Side-chain changes in a minibinder against a MarR family regulator

The target is a MarR family transcriptional regulator from Pseudomonadota.

Target sequence: MSESASPAPGSNPAPGTSAEPGSGSGSRPNPARGEDGKSLRLERFLPYRLSILANRISSTLARAYAETFDLTIPEWRVMAVLGRFAPLTANAICEATQMDKVTVSRAVQRLERARRIERTTDAADRRRVLLRLSADGLDVYGRIAPLALDYEERLIADLTPEERDALVLLIDRLTDMAARTEV

Starting minibinder: SEIELMNELRFRFQIVRGEILDDAEDPKKGKKATKELGYAFAKMMMKVQGKSKEEIRKIIEEFKKKAEEILKKYGQNVEVFMQKLMEIAYQLVQ

Modelled complex:
């Protein structure tokens, strides 16, 4: 009697299209879930995709100001928020930029040494330190802000008005959802 | 635009959160207050979309009551921060 054929080396089965039952209207399978059900397809994972997009945008924009003005990305973010909303405390800057305290503190120290921001004490509470752009800081901000605006227009130039509106709407909705979603 | 206004109001709210943290005598209570205020504010911002001004005023009053409750619960300065929060919220009906 001839020997039974040995099983071939494992080959992956045909990709199964197992549809999980929806949990209501609008539910979709999670495209970021790997075929083993336990791994993460990082390139499909929305938080990763948003992070990479934001990093690419920030790094590209920084090429317009970093060498010319000797500014890091965190330093520009501090200047930008002060340019719009000063005077602010360091905690207000952290909350507005979603940067941690150490990063903000280092950026503030460097901007201060470069005489681009200045401190004042709050007359109502001498423990509070308020930050604002100095005259030199306002000049630097006024030179960078148009470059940032020009970059944004080029970035989105190929989007239709409808696509631009949808993008803004979805960012706003996701912002509110993230504020309410815990691990 | 209305969309741009709402995004500015979200940004200004983050600034108020930072000011609450600055003012808090107990950092843990300050953090809890800002977290619960964040939930309440986000709920208001989601509810006001597509509503009439009269409906938005009712939603703002709900937020006002909840925000005052939260500030009292965690021992924050109710007078100062209710003023700041309502300056933001009332822009939704201008």
């Amino acid at each position: 009697m001839s020997e039974s054929a040995s099983p071939a080396p494992g080959s992956n089965p045909a990709p199964g299209t197992s549809a999980e039952p929806g949990s209501g209207s609008g539910s979709r399978p999670n495209p970021a879930r790997g075929e083993d059900g336990k791994s993460l397809r990082l390139e499909r994972f929305l938080p990763y995709r948003l992070s990479i997009l934001a990093n690419r945008i920030s790094s590209t924009l920084a090429r317009a100001y970093a060498e010319t003005f000797d500014l890091t990305i965190p330093e520009w973010r501090v200047m930008a928020v002060l340019g719009r909303f000063a005077p602010l405390t360091a905690n207000a800057i952290c909350e507005a930029t979603q940067m941690d305290k150490v990063t903000v503190s280092r950026a503030v120290q460097r901007l201060e040494r470069a005489r681009r921001i200045e401190r004042t004490t709050d007359a109502a509470d001498r423990r509070r330190v308020l930050l604002r752009l100095s005259a030199d800081g306002l000049d630097v901000y006024g030179r960078i802000a148009p470059l940032a605006l020009d970059y944004e227009e080029r970035l989105i130039a190929d989007l239709t008005p409808e696509e631009r509106d949808a993008l803004v709407l979805l960012i706003d909705r996701l912002t509110d959802m993230a504020a309410r979603t815990e691990v | 635009s209305e969309i741009e206004l709402m995004n500015e109001l979200r940004f200004r709210f983050q600034i108020v959160r930072g000011e609450i943290l600055d003012d808090a005598e107990d950092p843990k209570k300050g953090k809890k207050a800002t977290k619960e205020l964040g939930y309440a504010f986000a709920k208001m911002m989601m509810k006001v979309q597509g509503k009439s001004k009269e409906e938005i005023r009712k939603i703002i009053e709900e937020f006002k009551k909840k925000a005052e409750e939260i500030l009292k619960k965690y021992g924050q300065n109710v007078e100062v921060f209710m003023q700041k929060l309502m300056e933001i919220a009332y822009q939704l009906v201008q």

All structures and outcomes described here come from computation, and none has been measured.

The first mutant of the binder is Asn7Gln + Tyr39Lys. Asn7, on helix 1, only grazes target Asp172, while Tyr39, on helix 2, rests against target Arg180 and Glu182 and hydrogen-bonds to the latter. The pair gives a large gain in predicted affinity and becomes the current lead. Gln7 now hydrogen-bonds to Asp172, and Lys39 forms a salt bridge with Glu182 while staying against Arg180. Elsewhere, binder Leu21 picks up target Asn91, and binder Ile3 eases away from target Val168. A longer amide and a positive charge both plausibly suit this acidic stretch, but their contributions cannot be separated.

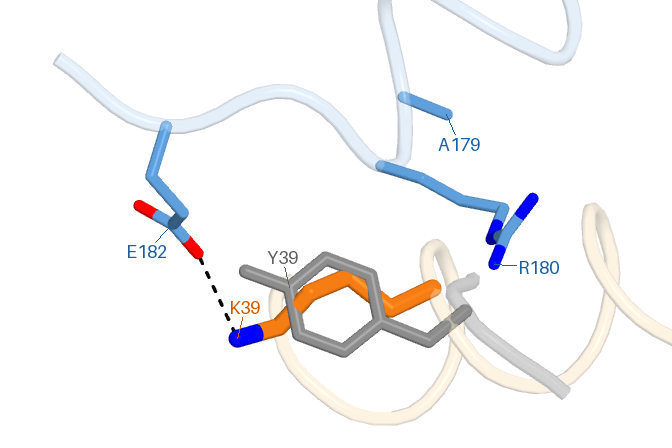
Tyr39Lys is shown with the old side chain in gray, the new one in orange, and target Ala179, Arg180 and Glu182 in blue. Dashes in these pictures mark polar contacts in a single prediction; the description keeps to bonds found in a majority of the models.

Asp22Tyr changes a helix 1 residue that nestles against target loop residues Thr89 and Asn91 and hydrogen-bonds to both. With this edit, binding would probably be badly compromised. The tyrosine lies against target Asn91 and Arg128 but makes neither hydrogen bond. Binder Gln14 gains a bond to the backbone of target Glu95, while binder Leu21 and Lys39 lose their packing with target Asn91 and Arg180, respectively. The loop seems to prefer a compact hydrogen-bond acceptor, and Asp22 stays.

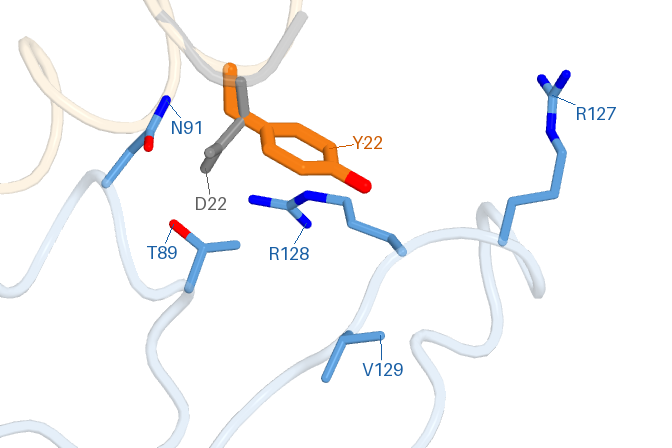
Asp22Tyr is shown near target Thr89, Asn91 and Arg128.

Ile3Lys + Gln7Arg puts two positive charges near the start of helix 1, where Ile3 brushes target Val168 and Asp172 and Gln7 hydrogen-bonds to Asp172. The predicted consequence is much weaker binding, so neither edit is kept. Lys3 finds no lasting partner. Arg7 makes a salt bridge with Asp172, but binder Arg10 loses its packing against that same aspartate. Two arginines may crowd one carboxylate, although the lysine could also be responsible.

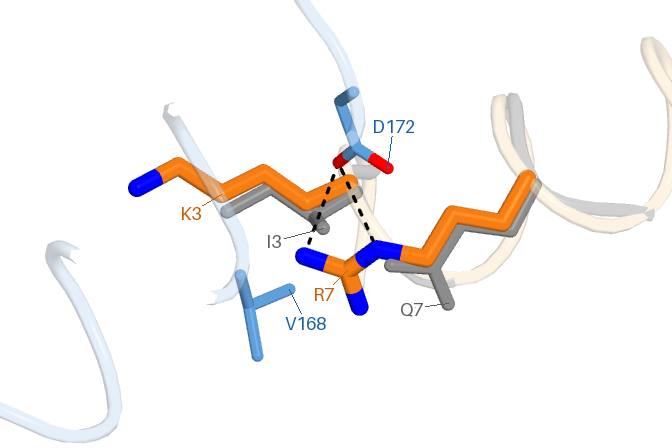
Ile3Lys and Gln7Arg appear with target Val168 and Asp172.

In Arg10Gln + Gln14Met, also on helix 1, the outgoing arginine forms salt bridges with target Asp172 and Asp176, and the outgoing glutamine leans on target Glu95. According to the model, the pair likely diminishes binding sharply, and the current lead stands. The mutant cannot be placed reliably on the target, leaving no new contacts to inspect. Losing a charge that serves two aspartates is a reasonable suspect, though the methionine's effect is unknown.

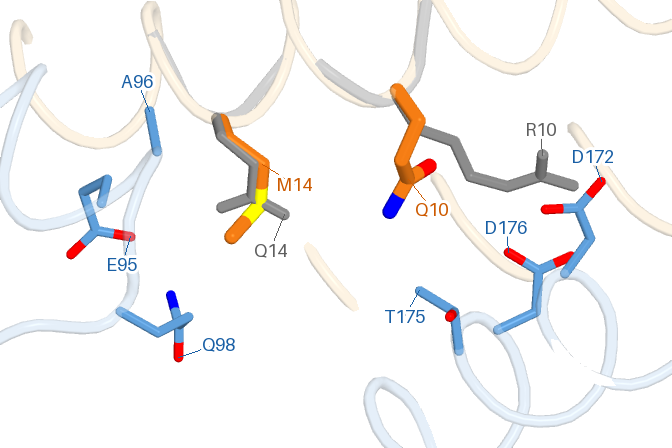
Arg10Gln and Gln14Met are drawn with target Glu95, Ala96, Asp172 and Asp176.

Gly18Ser adds a small side chain where helix 1 skims target Asn91, Ala92 and Glu95. It brings a large loss in predicted affinity, so the glycine remains. No dependable binding arrangement emerges. Perhaps the helix passes so close to the target here that even serine is too big, but the light contacts of the glycine do not establish that.

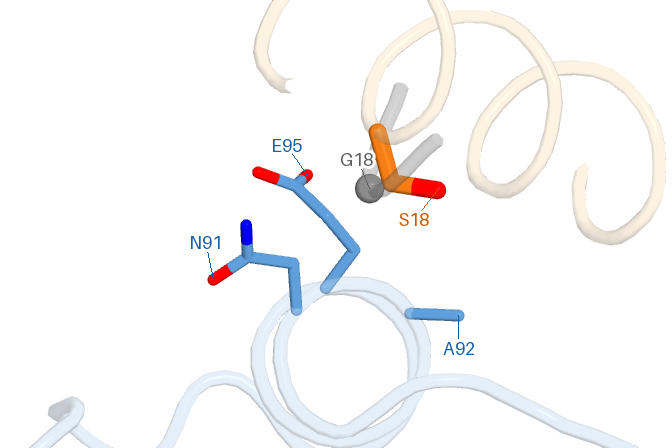
Gly18Ser is shown beside target Asn91, Ala92 and Glu95.

Glu8Asp + Lys39Tyr shortens the helix 1 acid that pairs with target Arg84, and restores tyrosine in place of the lysine that touches target Arg180 and pairs with Glu182. If both edits were made, binding would probably suffer greatly, and neither is carried forward. Asp8 hardly reaches Arg84, Tyr39 keeps only the Arg180 contact, and binder Ile15 comes off target Phe85. Two salt bridges disappear together, and either loss could matter. Position 8 shows that keeping a charge need not keep its interaction when the side chain is a methylene shorter.

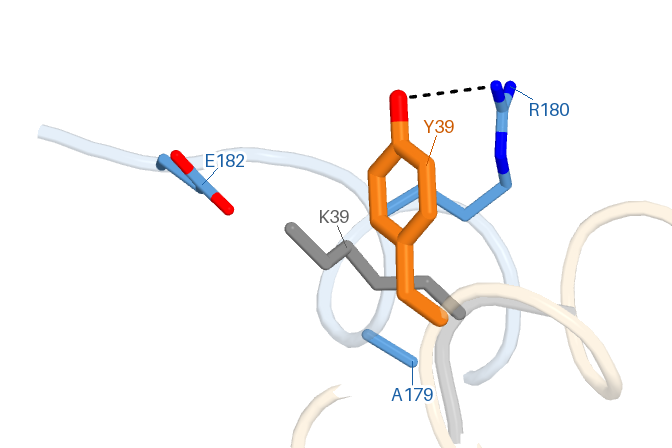
Lys39Tyr appears with target Ala179, Arg180 and Glu182.

Lys43Tyr replaces a helix 2 lysine that lies along target Arg180. The computed result is greatly weakened binding, and the current lead is unchanged. The model finds no convincing placement for this mutant. Aromatic rings often stack well on arginine, and the contacts do not explain why this one fares so poorly.

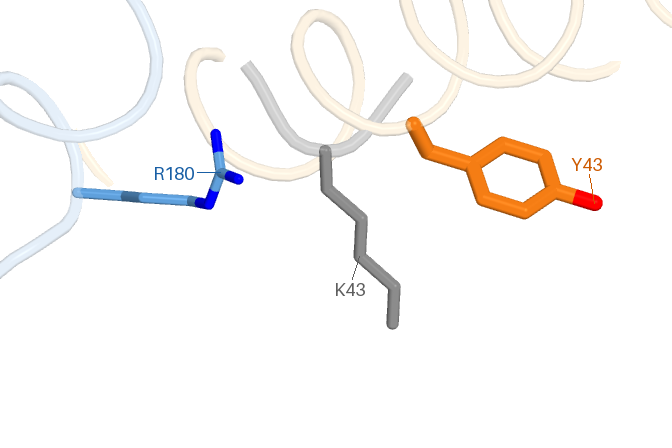
Lys43Tyr is shown next to target Arg180.

Arg17Lys + Lys35Met alters two salt-bridging residues: Arg17 on helix 1 lies against target Glu95, and Lys35 on helix 2 pairs with target Glu182. The model suggests that the edits have little net effect on binding, and they are not adopted. Lys17 reproduces both the packing and the salt bridge of the arginine. Met35 has no stable partner, and binder Lys39 slips off target Arg180. The bridge from position 35 may be dispensable, perhaps because Lys39 also serves Glu182.

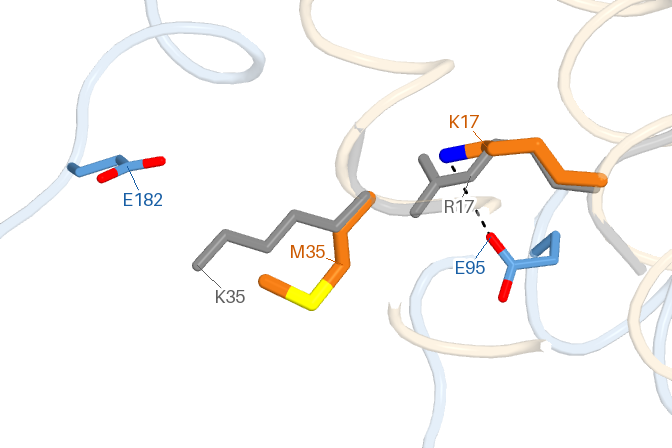
Arg17Lys and Lys35Met are drawn with target Glu95 and Glu182.

Asp22Lys reverses the charge of the residue that hydrogen-bonds to target Thr89 and Asn91. Predicted affinity falls steeply, and the aspartate is retained. The modelled complex is too uncertain to read contacts from. Lysine is long and cannot accept hydrogen bonds, so the result agrees with the tyrosine mutant in suggesting that this loop needs a short acceptor.

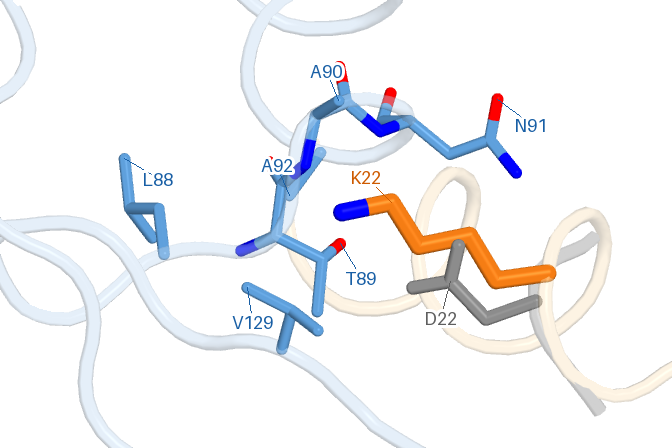
Asp22Lys, overlaid on the earlier design's pose, is shown with target Leu88, Thr89, Asn91 and Val129.

Arg10His + Gln14Arg returns to the arginine that bridges target Asp172 and Asp176 and the glutamine that touches target Glu95. These edits would probably impair binding severely, so the current lead stays. No trustworthy bound structure results. Histidine is shorter than arginine and mostly neutral, so it is unlikely to hold both aspartates. Both mutants lacking Arg10 do badly, but both also change position 14, which leaves the cause unresolved.

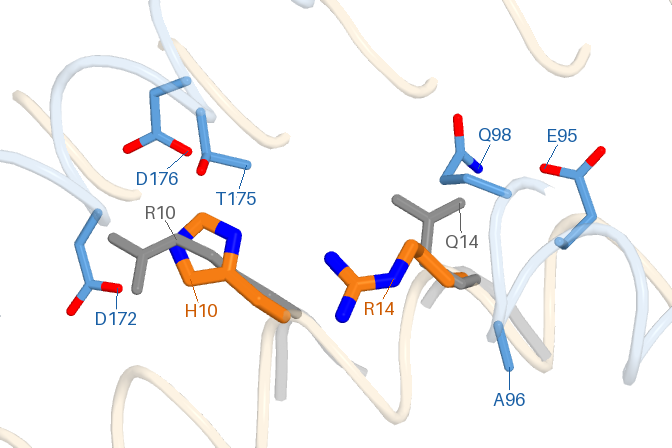
Arg10His and Gln14Arg appear with target Glu95, Gln98, Asp172 and Asp176.

Phe11Tyr + Arg17Lys adds a hydroxyl to the helix 1 ring that sits on target Val81, Phe85 and Ala96, and again exchanges the arginine paired with target Glu95. The expected consequence is weaker binding, and the pair is set aside. Both new residues keep the old contacts, and Tyr11 even adds a hydrogen bond to the backbone of Ala96, so the contacts alone do not account for the loss. Burying a hydroxyl in a nonpolar patch may cost more than that bond repays. Lys17 seemed tolerated earlier, but neither edit has been tried alone.

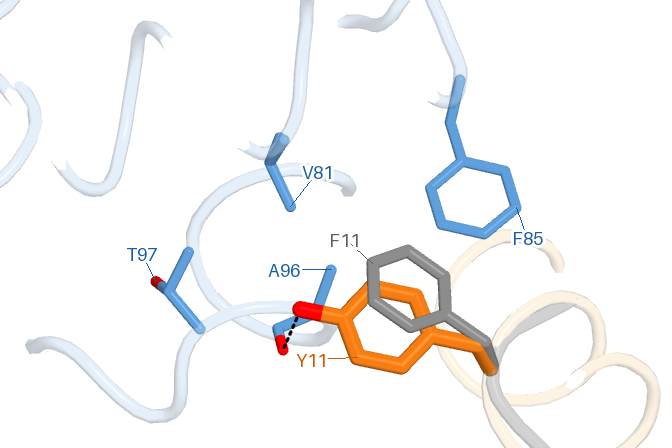
Phe11Tyr is shown with target Val81, Phe85, Ala96 and Thr97.

Gln14Leu + Lys43Trp makes each helix more hydrophobic, at positions that touch target Glu95 and Arg180, respectively. From what the model says, the pair likely enhances binding, and it becomes the current lead. Leu14 keeps Glu95 and extends onto target Ala96, while Trp43 lies against Arg180. Leucine may bury more nonpolar surface, and the indole may offer the arginine a broad face. Neither can be credited separately, and the tyrosine result at 43 warns against assuming that any aromatic will do.

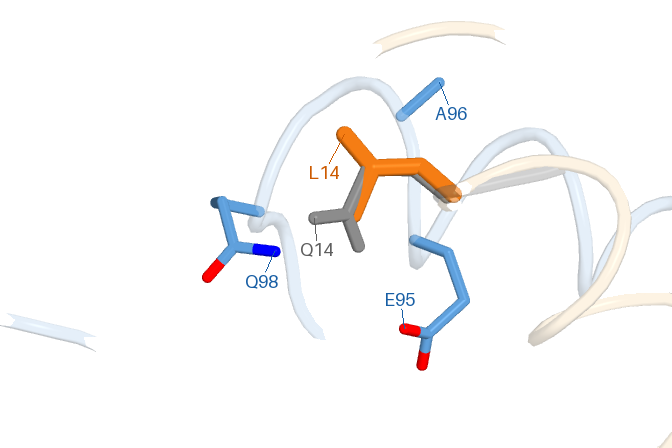
Gln14Leu is drawn beside target Glu95, Ala96 and Gln98.

Phe11Pro + Ala42Glu replaces the ring on target Val81, Phe85 and Ala96, together with a helix 2 alanine tucked against target Asp176 and Arg180. The mutant shows a large drop in predicted affinity and is not kept. Pro11 holds only Phe85, and Glu42, now touching target Ala179, puts its negative charge next to Asp176. The binder also loses its links from Gln7 to target Asp172, Glu8 to target Arg84, and Trp43 to target Arg180. Helix distortion by proline and repulsion between the acids could both contribute.

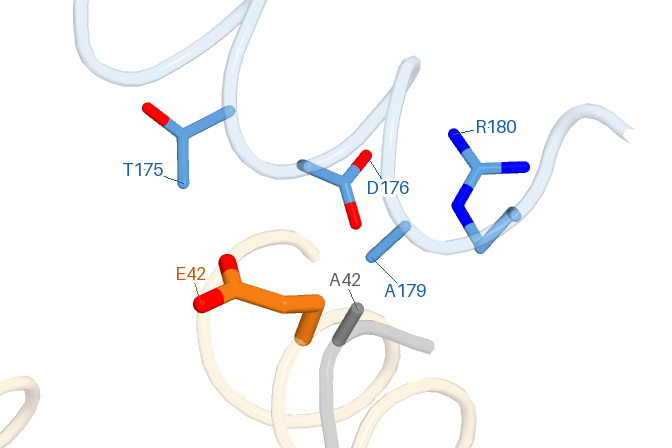
Ala42Glu appears with target Thr175, Asp176, Ala179 and Arg180.

Phe11Arg + Arg17Gln exchanges the same ring on the nonpolar patch for a charged side chain, and neutralizes the partner of target Glu95. With both in place, binding would probably be far poorer, so the current lead holds. The model cannot settle on how this mutant sits. A guanidinium group presumably suits that patch badly, and glutamine cannot form the salt bridge, but their shares of the loss are unknown.

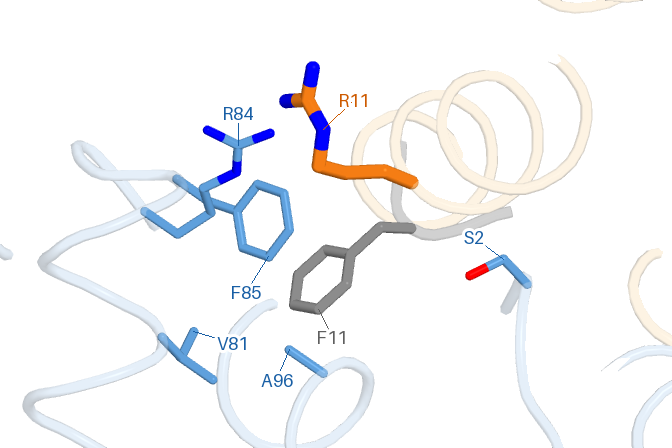
Phe11Arg is shown with target Val81, Arg84, Phe85 and Ala96.

Phe11Met, on its own, puts a flexible nonpolar chain in place of the ring that touches target Val81, Phe85 and Ala96. The predicted consequence is stronger binding, and this mutant becomes the current lead. Met11 keeps Phe85 and Ala96 but gives up Val81, so added contacts are not the explanation. Methionine may simply adapt to the surface more easily than a rigid ring, without bringing in a hydroxyl or a charge.

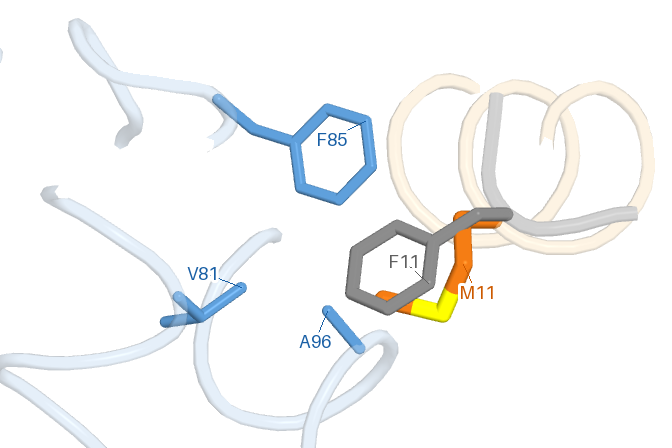
Phe11Met is drawn with target Val81, Phe85 and Ala96.

The best design overall carries Asn7Gln + Phe11Met + Gln14Leu + Tyr39Lys + Lys43Trp. It is predicted to bind far better than the starting minibinder, and its interface is modelled with confidence.

Final sequence: SEIELMQELRMRFLIVRGEILDDAEDPKKGKKATKELGKAFAWMMMKVQGKSKEEIRKIIEEFKKKAEEILKKYGQNVEVFMQKLMEIAYQLVQ

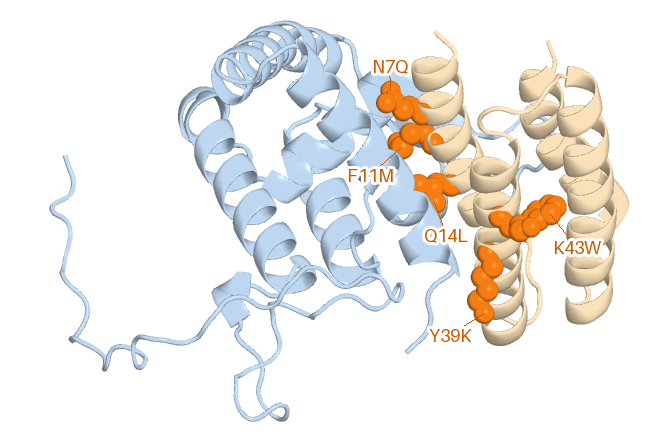
The whole final complex is shown with the target in pale blue, the binder in pale orange, and the side chains that differ from the start as orange spheres.

The predictions favor a binder whose first helix has a nonpolar center flanked by well-matched polar groups. Met11, Leu14 and Ile15 cover target Phe85, Leu88 and Ala96, with methionine the best residue tried at 11. On one side, Gln7 and Arg10 engage target Asp172, Arg10 also reaches target Asp176, and Glu8 has the length to pair with target Arg84. On the other, a positive residue at 17 meets target Glu95, glycine is preferred to serine at 18, and Asp22 hydrogen-bonds to target Thr89 and Asn91. On helix 2, the favored arrangement has Lys39 paired with target Glu182, a small Ala42 beside target Asp176, and Trp43 against target Arg180.

The clearest things to avoid, from single edits, are serine at 18, tyrosine or lysine at 22, and tyrosine at 43. With less certainty, because the edits came in pairs, the predictions also disfavor removing Arg10, shortening Glu8, adding positive charges at 3 and 7, placing an acid at 42, and putting a hydroxyl, a charge or proline at 11.